# Side-chain recognition between a minibinder and a TetR protein

The target is a TetR regulatory protein from Chloroflexineae. Its binding site is a largely helical surface of aliphatic and aromatic side chains, bordered by polar and acidic groups. The binder is an 89-residue miniprotein that lays two helices across this surface.

Target sequence: MSRQQHSEQIRNRIIDEAARLIVAYGYDGIAMREIAEAVGLSKAGLYHHFRDKEDLLVAVLTNWADEMAALVAAAERQPDTRSRLSTLIHGLFAKAPAQRALVRLSNHDLPRLSATARASVERCYANGLIEPISTMIRNGIERGELRPVDPHAATWLLLGMLYPFFHTDQAPAGEQGHVIADLILTTFFDGLAQP

Starting binder sequence: NEADEKQDREEIKLFFKAMDTLHRRVKRYPEQEIEAMKQDPNVSEEEVEEAKKESAERLKSIAEHWAEFYPYALEFLKEFAERLEAARQ

Computed backbone of the complex, before any changes:
Amino acid sequence: MSRQQHSEQIRNRIIDEAARLIVAYGYDGIAMREIAEAVGLSKAGLYHHFRDKEDLLVAVLTNWADEMAALVAAAERQPDTRSRLSTLIHGLFAKAPAQRALVRLSNHDLPRLSATARASVERCYANGLIEPISTMIRNGIERGELRPVDPHAATWLLLGMLYPFFHTDQAPAGEQGHVIADLILTTFFDGLAQP
Amino acid sequence: NEADEKQDREEIKLFFKAMDTLHRRVKRYPEQEIEAMKQDPNVSEEEVEEAKKESAERLKSIAEHWAEFYPYALEFLKEFAERLEAARQ
């Protein structure tokens, strides 16, 4: 393993463990020293990879956004709006509960971040989830699959339906998670599908 | 104009109706599961009561998180409400 590959493996371990700890204890509830201890690094070793806790938070969110982009790409291969949103929503429920709970971070921690970090968080959610969903819905309206509603309104409705299920590391998983995903999708399309 | 106002009101009604429908479905699903457990001779009364307790706690958590979300949705819904209010004046 090259020196570059080893450093990147350590960086990824830090990101994964930081995500878990932030979900479990909150952003303000954990310090860089505790993150370093969890991954088996000295404090200096952690600071070699990340300048401060906000730099690490941005990396955690960027990694999450990359995972969402892959899921969106898979959804976009489907032929219609229902199958695209179904692939996306079931894919979201297939992720570990802790990874789903990262969505909650912005609701509790956003006001406490620097302006730069806050902008990074907002970009990750906007580009990784909100805009892809809005685009799928807008295209479905244009194709006559959905009623002519404001696509942003429909997007926020769907996000509201998802929101409660992303806020605990004890959220439904496996079969129960897929049942909830189906209830959300059925309810959304019952209200918005073109007759 | 009147047509735009009517469309905005219908969209708002759709959103609240859809959320109310989801709330009822999410509540009804565990009620059906618990009723099936009561009829299963292999399931004890203690297991039924534990399932009821877990379901009630989950439903409370869901309701709390929806209440937490609605302020974020209000910025968006304010645009609809502002258009309706402006047209009324």

Every structure and binding outcome described here comes from computational prediction, and none from measurement. Each step makes one or two substitutions in the template, meaning the best design so far, and only an improvement replaces it. Residues numbered up to 89 belong to the binder; all target residues mentioned are numbered above 100.

## Step 1: Trp66→Phe

Trp66, in the binder's second helix, rests against target Pro164 and hydrogen-bonds to the backbone of Gly160. Versus the template, Trp66→Phe is predicted to bind worse.

Phe66 touches Pro164 and Phe165, but the hydrogen bond is gone, and binder Ile62, His65 and Phe69 give up some packing. The indole NH, which phenylalanine lacks, probably helps hold this helix in register. Trp66 stays.

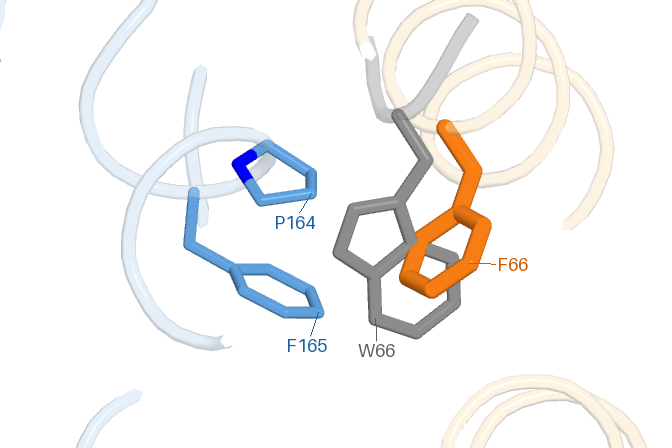
Trp66→Phe beside target Pro164 and Phe165, with the old binder laid onto the new pose; the old side chain is gray, the new one orange and target residues blue. Here and below, any dashes link polar atoms that lie close in one sampled model; the text counts only contacts that most of the models share.

## Step 2: Glu11→Phe and Tyr72→Gln

Glu11, in the first helix, touches target Val149 and hydrogen-bonds to the Asp150 backbone; Tyr72, in the second, hydrogen-bonds to Asn107. Together, Glu11→Phe and Tyr72→Gln are expected to leave affinity about the same.

Phe11 lies against Val149, Ala153 and Ala154, while Gln72 only grazes Asn107 and Trp156. Binder Phe69 and Phe76 lose some packing. Gains and losses may cancel, or both substitutions may matter little. Neither is kept.

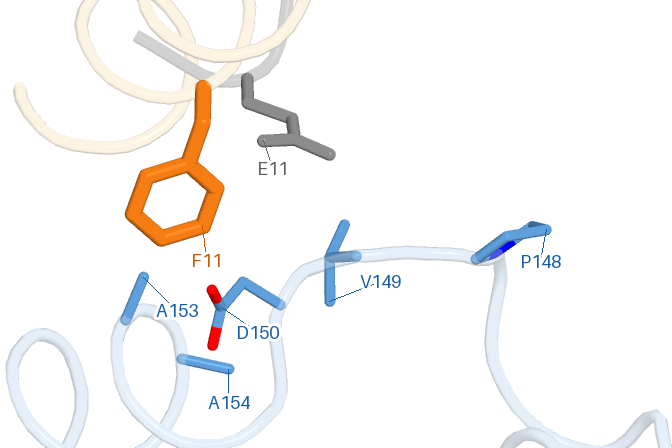
Glu11→Phe near target Val149, Asp150, Ala153 and Ala154.

## Step 3: Leu22→Ser

Leu22, in the first helix, nestles among target Met161, Leu183, Ile184 and Thr187. If the binder takes on Leu22→Ser, its engagement will likely be severely impaired.

No reliable bound arrangement emerges. A small hydroxyl side chain presumably leaves this hydrophobic patch unfilled and is costly to remove from water. The template keeps leucine.

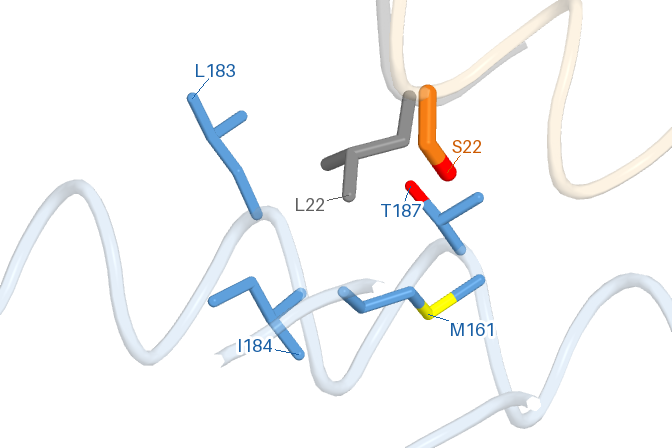
Leu22→Ser laid onto the earlier pose, among target Met161, Leu183, Ile184 and Thr187.

## Step 4: Phe69→Val

From the second helix, Phe69 covers target Trp156, Leu159, Gly160 and Tyr163. The Phe69→Val variant is modelled as binding worse than the template and is set aside.

The binder shifts, bringing Val69 against Pro164 and His167. Its Trp66 and Tyr72 pick up contacts, but Ile62 leaves Pro164 and Phe165, and His65 leaves Tyr163. A glycine in a helix creates a hollow that a ring can fill, and valine is probably too short to do so at Gly160.

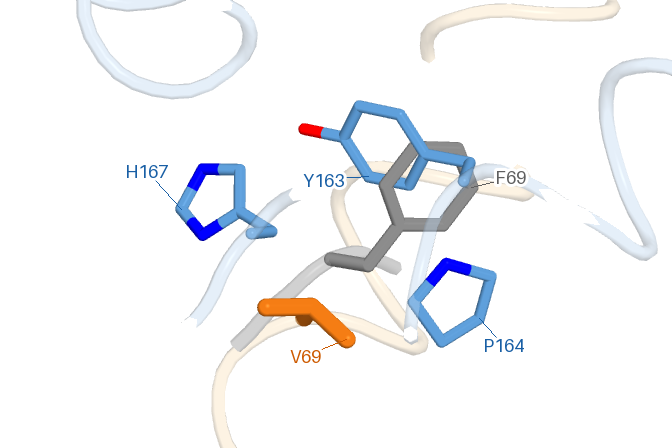
Phe69→Val with target Tyr163, Pro164 and His167, the old binder laid onto the new pose.

## Step 5: Tyr72→Phe

Binder Tyr72 forms a hydrogen bond with target Asn107. Tyr72→Phe, which removes the hydroxyl, is expected to leave affinity essentially intact.

The ring still leans on Asn107. The hydrogen bond seems to add little, perhaps because water can serve both partners equally well. The template is unchanged.

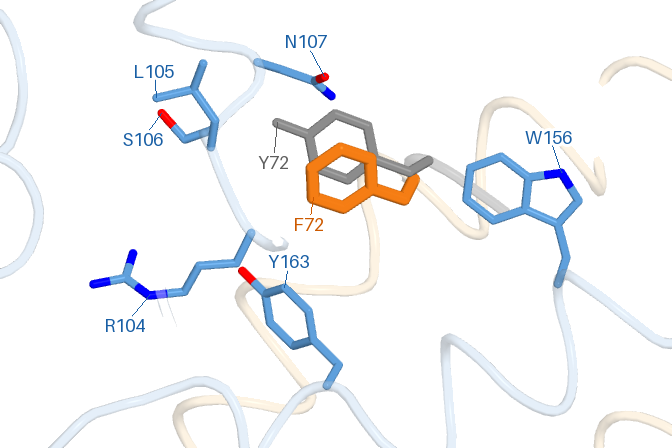
Tyr72→Phe near target Asn107, Trp156 and Tyr163.

## Step 6: Phe69→Trp

Binder Phe69 occupies the patch formed by Trp156, Leu159, Gly160 and Tyr163. With Phe69→Trp, engagement will likely be preserved.

Trp69 sits on Gly160 and Tyr163, while binder Phe76 loses touch with His152. The patch appears to accept a larger ring without rewarding it, and phenylalanine remains.

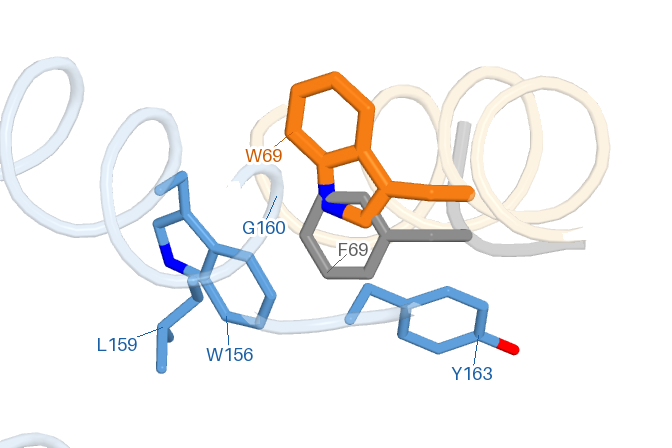
Phe69→Trp against target Trp156, Leu159, Gly160 and Tyr163.

## Step 7: Phe15→Lys

Phe15, in the first helix, presses against target Leu157. Versus the template, Phe15→Lys is predicted to bind far worse.

The variant cannot be placed on the target with confidence. A likely cause is the exchange of a broad nonpolar face for a flexible, charged chain that leucine cannot stabilize. Phe15 is retained.

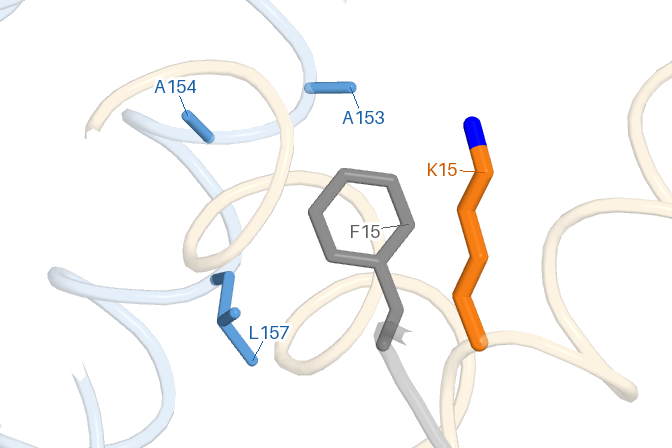
Lys15 from Phe15→Lys laid onto the earlier pose, near target Ala153, Ala154 and Leu157.

## Step 8: Leu22→Val

Binder Leu22 reaches Met161, Leu183, Ile184 and Thr187. Leu22→Val is expected to lower affinity sharply and is not adopted.

As with serine, the bound position is uncertain. Valine is nonpolar, so hydrophobicity alone seems insufficient. Its shorter reach may matter, as may its β-branching, which suits a helix less well.

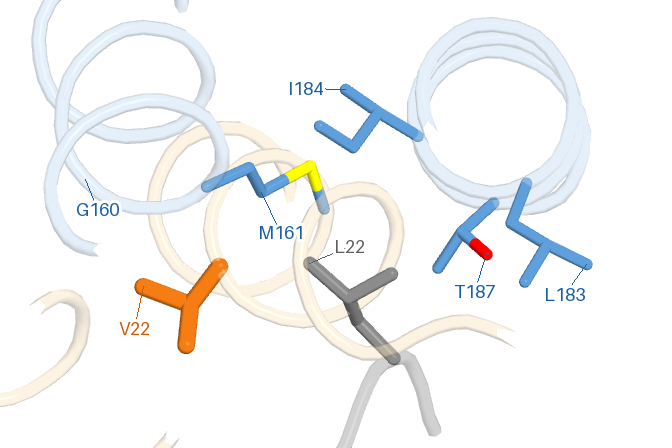
Leu22→Val laid onto the earlier pose, with target Met161, Leu183, Ile184 and Thr187.

## Step 9: Arg58→Ser and Trp66→Phe

In the second helix, Arg58 has no lasting target contact, while Trp66 engages Pro164 and the Gly160 backbone. If the binder takes on Arg58→Ser and Trp66→Phe, engagement will likely be impaired.

Ser58 merely brushes Gln170, and Phe66 keeps Pro164 without the bond to Gly160. Since Trp66→Phe is unfavorable alone, it could account for the decline; serine brings no evident rescue. Both are dropped.

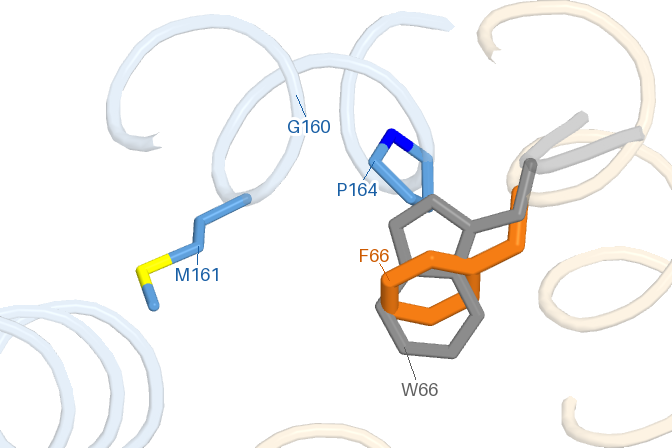
Trp66→Phe near target Gly160, Met161 and Pro164.

## Step 10: Ala18→Leu and Phe80→Arg

Ala18, in the first helix, touches target Leu157, and Phe80, late in the second, lies against Asp150. With Ala18→Leu and Phe80→Arg, the design is predicted to bind better than the template.

Leu18 reaches Gly191, and Arg80 forms a salt bridge with Asp150. Binder His65 gains a hydrogen bond to Asp169, while Val26 parts from Phe165. A cation plausibly suits aspartate better than a phenyl ring does, and leucine offers more surface to bury, but their contributions cannot be separated. Both enter the template.

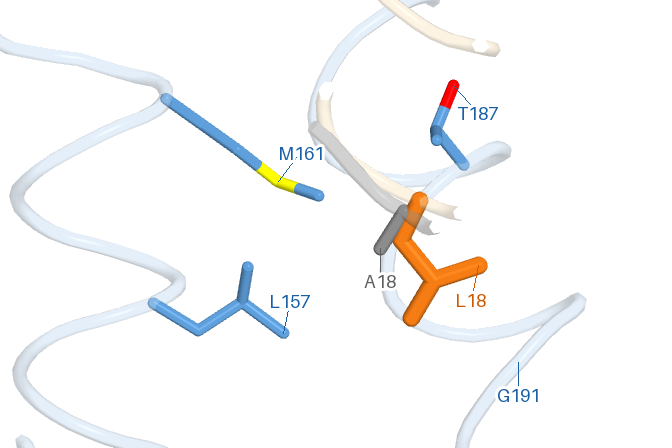
Ala18→Leu among target Leu157, Met161, Thr187 and Gly191.

## Step 11: Glu68→Tyr

In the new template, Glu68 of the second helix lies against target Tyr163 and hydrogen-bonds to it. Glu68→Tyr is expected to lower affinity.

Tyr68 keeps the contact without the hydrogen bond. Binder Ser61 and His65 lose their bonds to Asp169, and Ile62 leaves Gln170, although Val26 regains Phe165. The bulky ring may unsettle the fit against the target loop carrying Asp169. Glu68 stays.

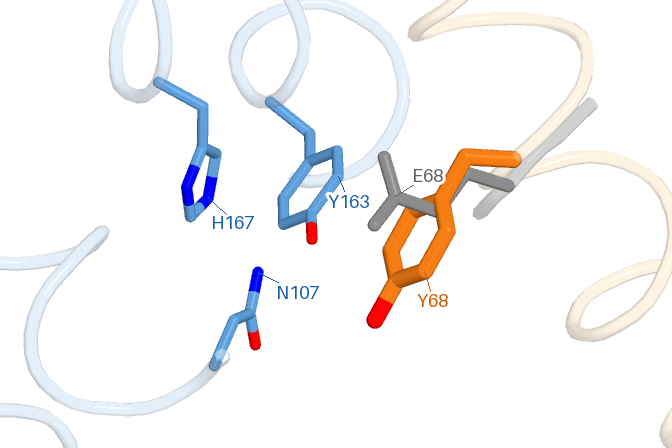
Glu68→Tyr with target Asn107, Tyr163 and His167.

## Step 12: Trp66→Phe

Binder Trp66 still touches Pro164 and bonds to the Gly160 backbone. If this template takes on Trp66→Phe, its engagement will likely be weakened.

Phe66 retains only Pro164, and neighboring Ile62 and His65 lose packing. Leu18 and Arg80 apparently do not make the indole dispensable, and tryptophan is kept.

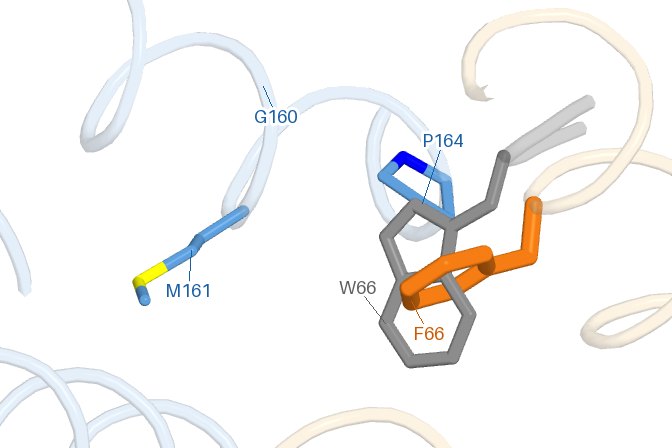
Trp66→Phe beside target Gly160, Met161 and Pro164.

## Step 13: Phe15→Pro and Trp66→Leu

Binder Phe15 now contacts Ala153 and Leu157, while Trp66 holds Gly160 and Pro164. Versus the template, Phe15→Pro with Trp66→Leu is computed to bind far worse.

No dependable pose results. Proline may distort the first helix as well as remove a ring, and the leucine side chain cannot donate a hydrogen bond. The share of each is unknown, and neither is carried forward.

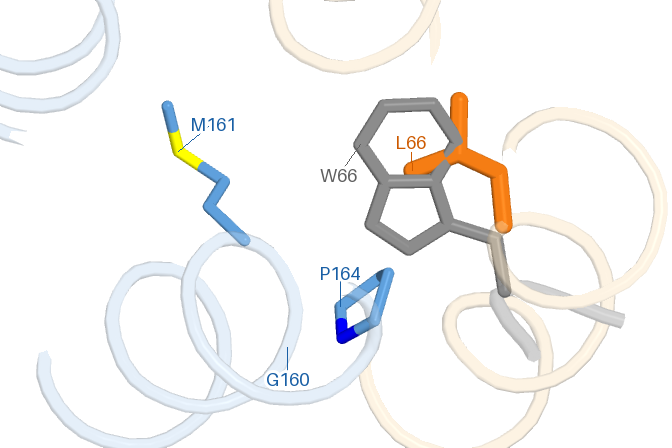
Trp66→Leu with target Gly160, Met161 and Pro164.

## Step 14: Phe69→Trp

In this template too, Phe69 spans target Trp156, Leu159, Gly160 and Tyr163. Phe69→Trp is expected to leave affinity much as it is.

Trp69 meets the same residues, suggesting that a phenyl ring already covers the useful surface. The template stands.

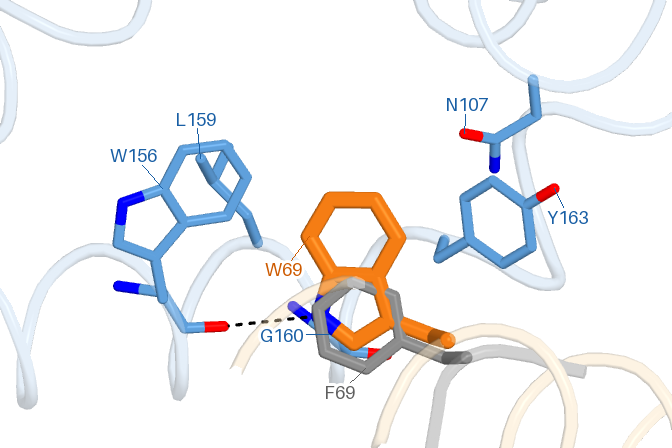
Phe69→Trp among target Trp156, Leu159, Gly160 and Tyr163.

## Step 15: Pro30→Tyr

Pro30, in the first helix, makes no persistent contact with the target. If the binder takes on Pro30→Tyr, engagement will likely be enhanced.

Tyr30 only skims Gln176, but binder Val26 now meets Ile180, and Tyr29 meets Gln176 and Ile180. Elsewhere, Glu11 leaves Val149 and His65 loses its bond to Asp169. The benefit is probably indirect: replacing proline restores a backbone NH and may let this stretch of helix settle against the target. Tyr30 joins the template.

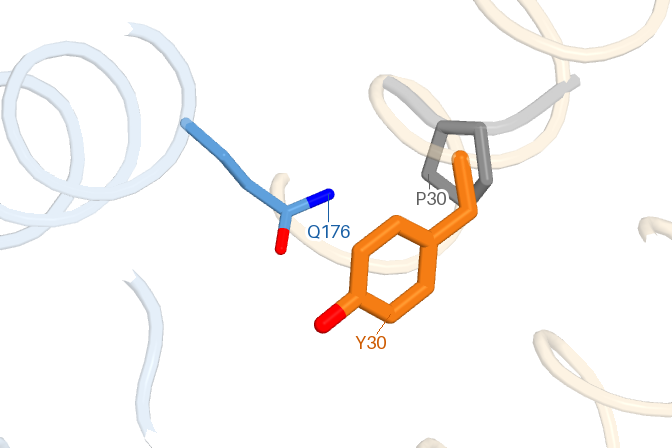
Pro30→Tyr near target Gln176.

## Step 16: Glu68→Gln

Binder Glu68 hydrogen-bonds to target Tyr163. The Glu68→Gln variant is predicted to bind about as well as the template.

Gln68 makes only glancing contact with Tyr163. Neither the charge nor the hydrogen bond appears essential, which supports bulk as the difficulty with tyrosine here. The substitution is not kept.

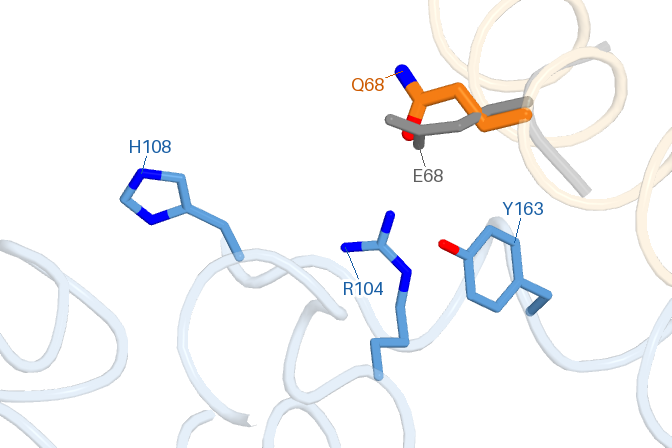
Glu68→Gln with target Arg104, His108 and Tyr163.

## Step 17: Ile62→Tyr

Ile62, in the second helix, rests on target Pro164 and Phe165. Ile62→Tyr is expected to leave affinity roughly intact.

Tyr62 keeps both partners. Binder Glu11 regains Val149 and Glu68 bonds to His108, while His65 loses Tyr163. This surface seems to accept aliphatic or aromatic cover, and isoleucine stays.

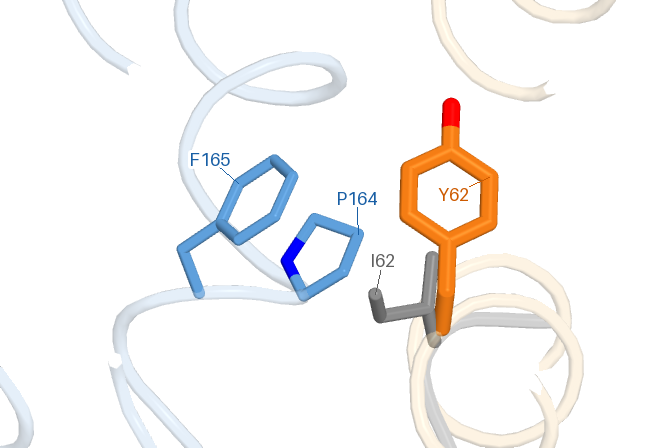
Ile62→Tyr against target Pro164 and Phe165.

## Step 18: Ala73→Phe

Ala73, in the second helix, has no consistent partner on the target. With Ala73→Phe, engagement will likely be strengthened.

Phe73 reaches Trp156 and Leu157, probably filling space that a methyl group leaves empty. Contacts along the first helix adjust: Glu11 gains Ala153 and Leu14 gains Leu157, while Leu18 leaves Gly191, Met19 leaves Leu157 and Leu22 leaves Thr187. Phe73 is adopted.

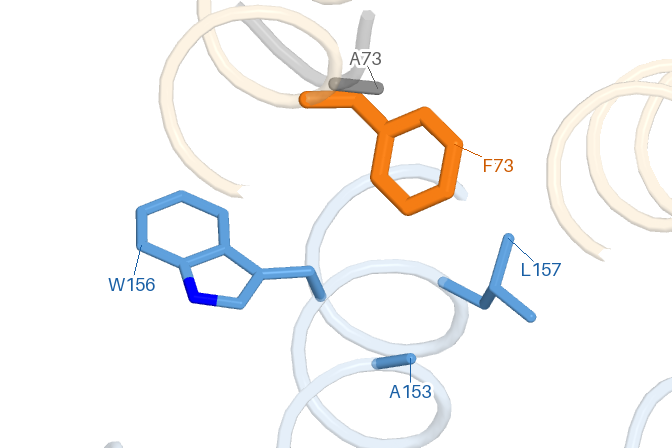
Ala73→Phe beside target Ala153, Trp156 and Leu157.

## The resulting design

The best design of the series carries Ala18→Leu, Pro30→Tyr, Ala73→Phe and Phe80→Arg. It is predicted to bind far better than the starting design, and its interface is modelled with confidence.

Final binder sequence: NEADEKQDREEIKLFFKLMDTLHRRVKRYYEQEIEAMKQDPNVSEEEVEEAKKESAERLKSIAEHWAEFYPYFLEFLKERAERLEAARQ

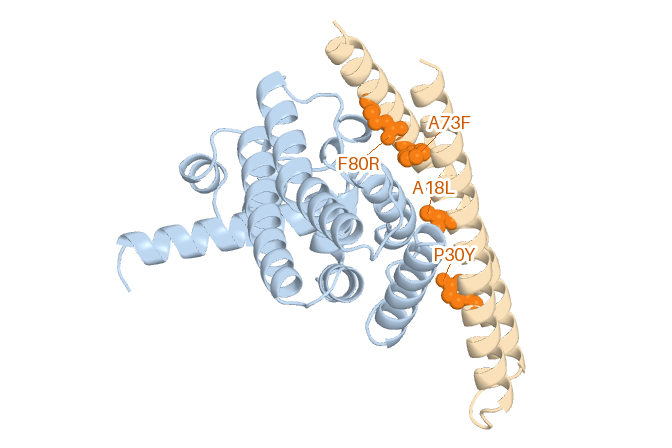
The final complex, with the target pale blue, the binder pale orange and side chains that differ from the start as orange spheres.

## What the target asks of a binder

The predictions favor a well-filled hydrophobic core supplied by both binder helices. On the first, they favor a large nonpolar residue such as Phe15 against target Leu157, and the reach of Leu22 toward Met161, Leu183 and Ile184. On the second, they favor Trp66 bonded to the Gly160 backbone, phenylalanine or tryptophan at 69, and Phe73 over Trp156 and Leu157.

Around this core, they favor Leu18 together with Arg80, which pairs with target Asp150, and tyrosine over proline at 30. Binder Arg25 also pairs with an acid, Asp190, though its contribution is untested. There is latitude for isoleucine or tyrosine at 62, glutamate or glutamine at 68, and tyrosine or phenylalanine at 72.

The predictions disfavor shortening binder residues 22 or 69, placing lysine at 15, giving up the indole at 66 and introducing tyrosine at 68. Proline at 15 is also suspect, although it appears only alongside a second substitution.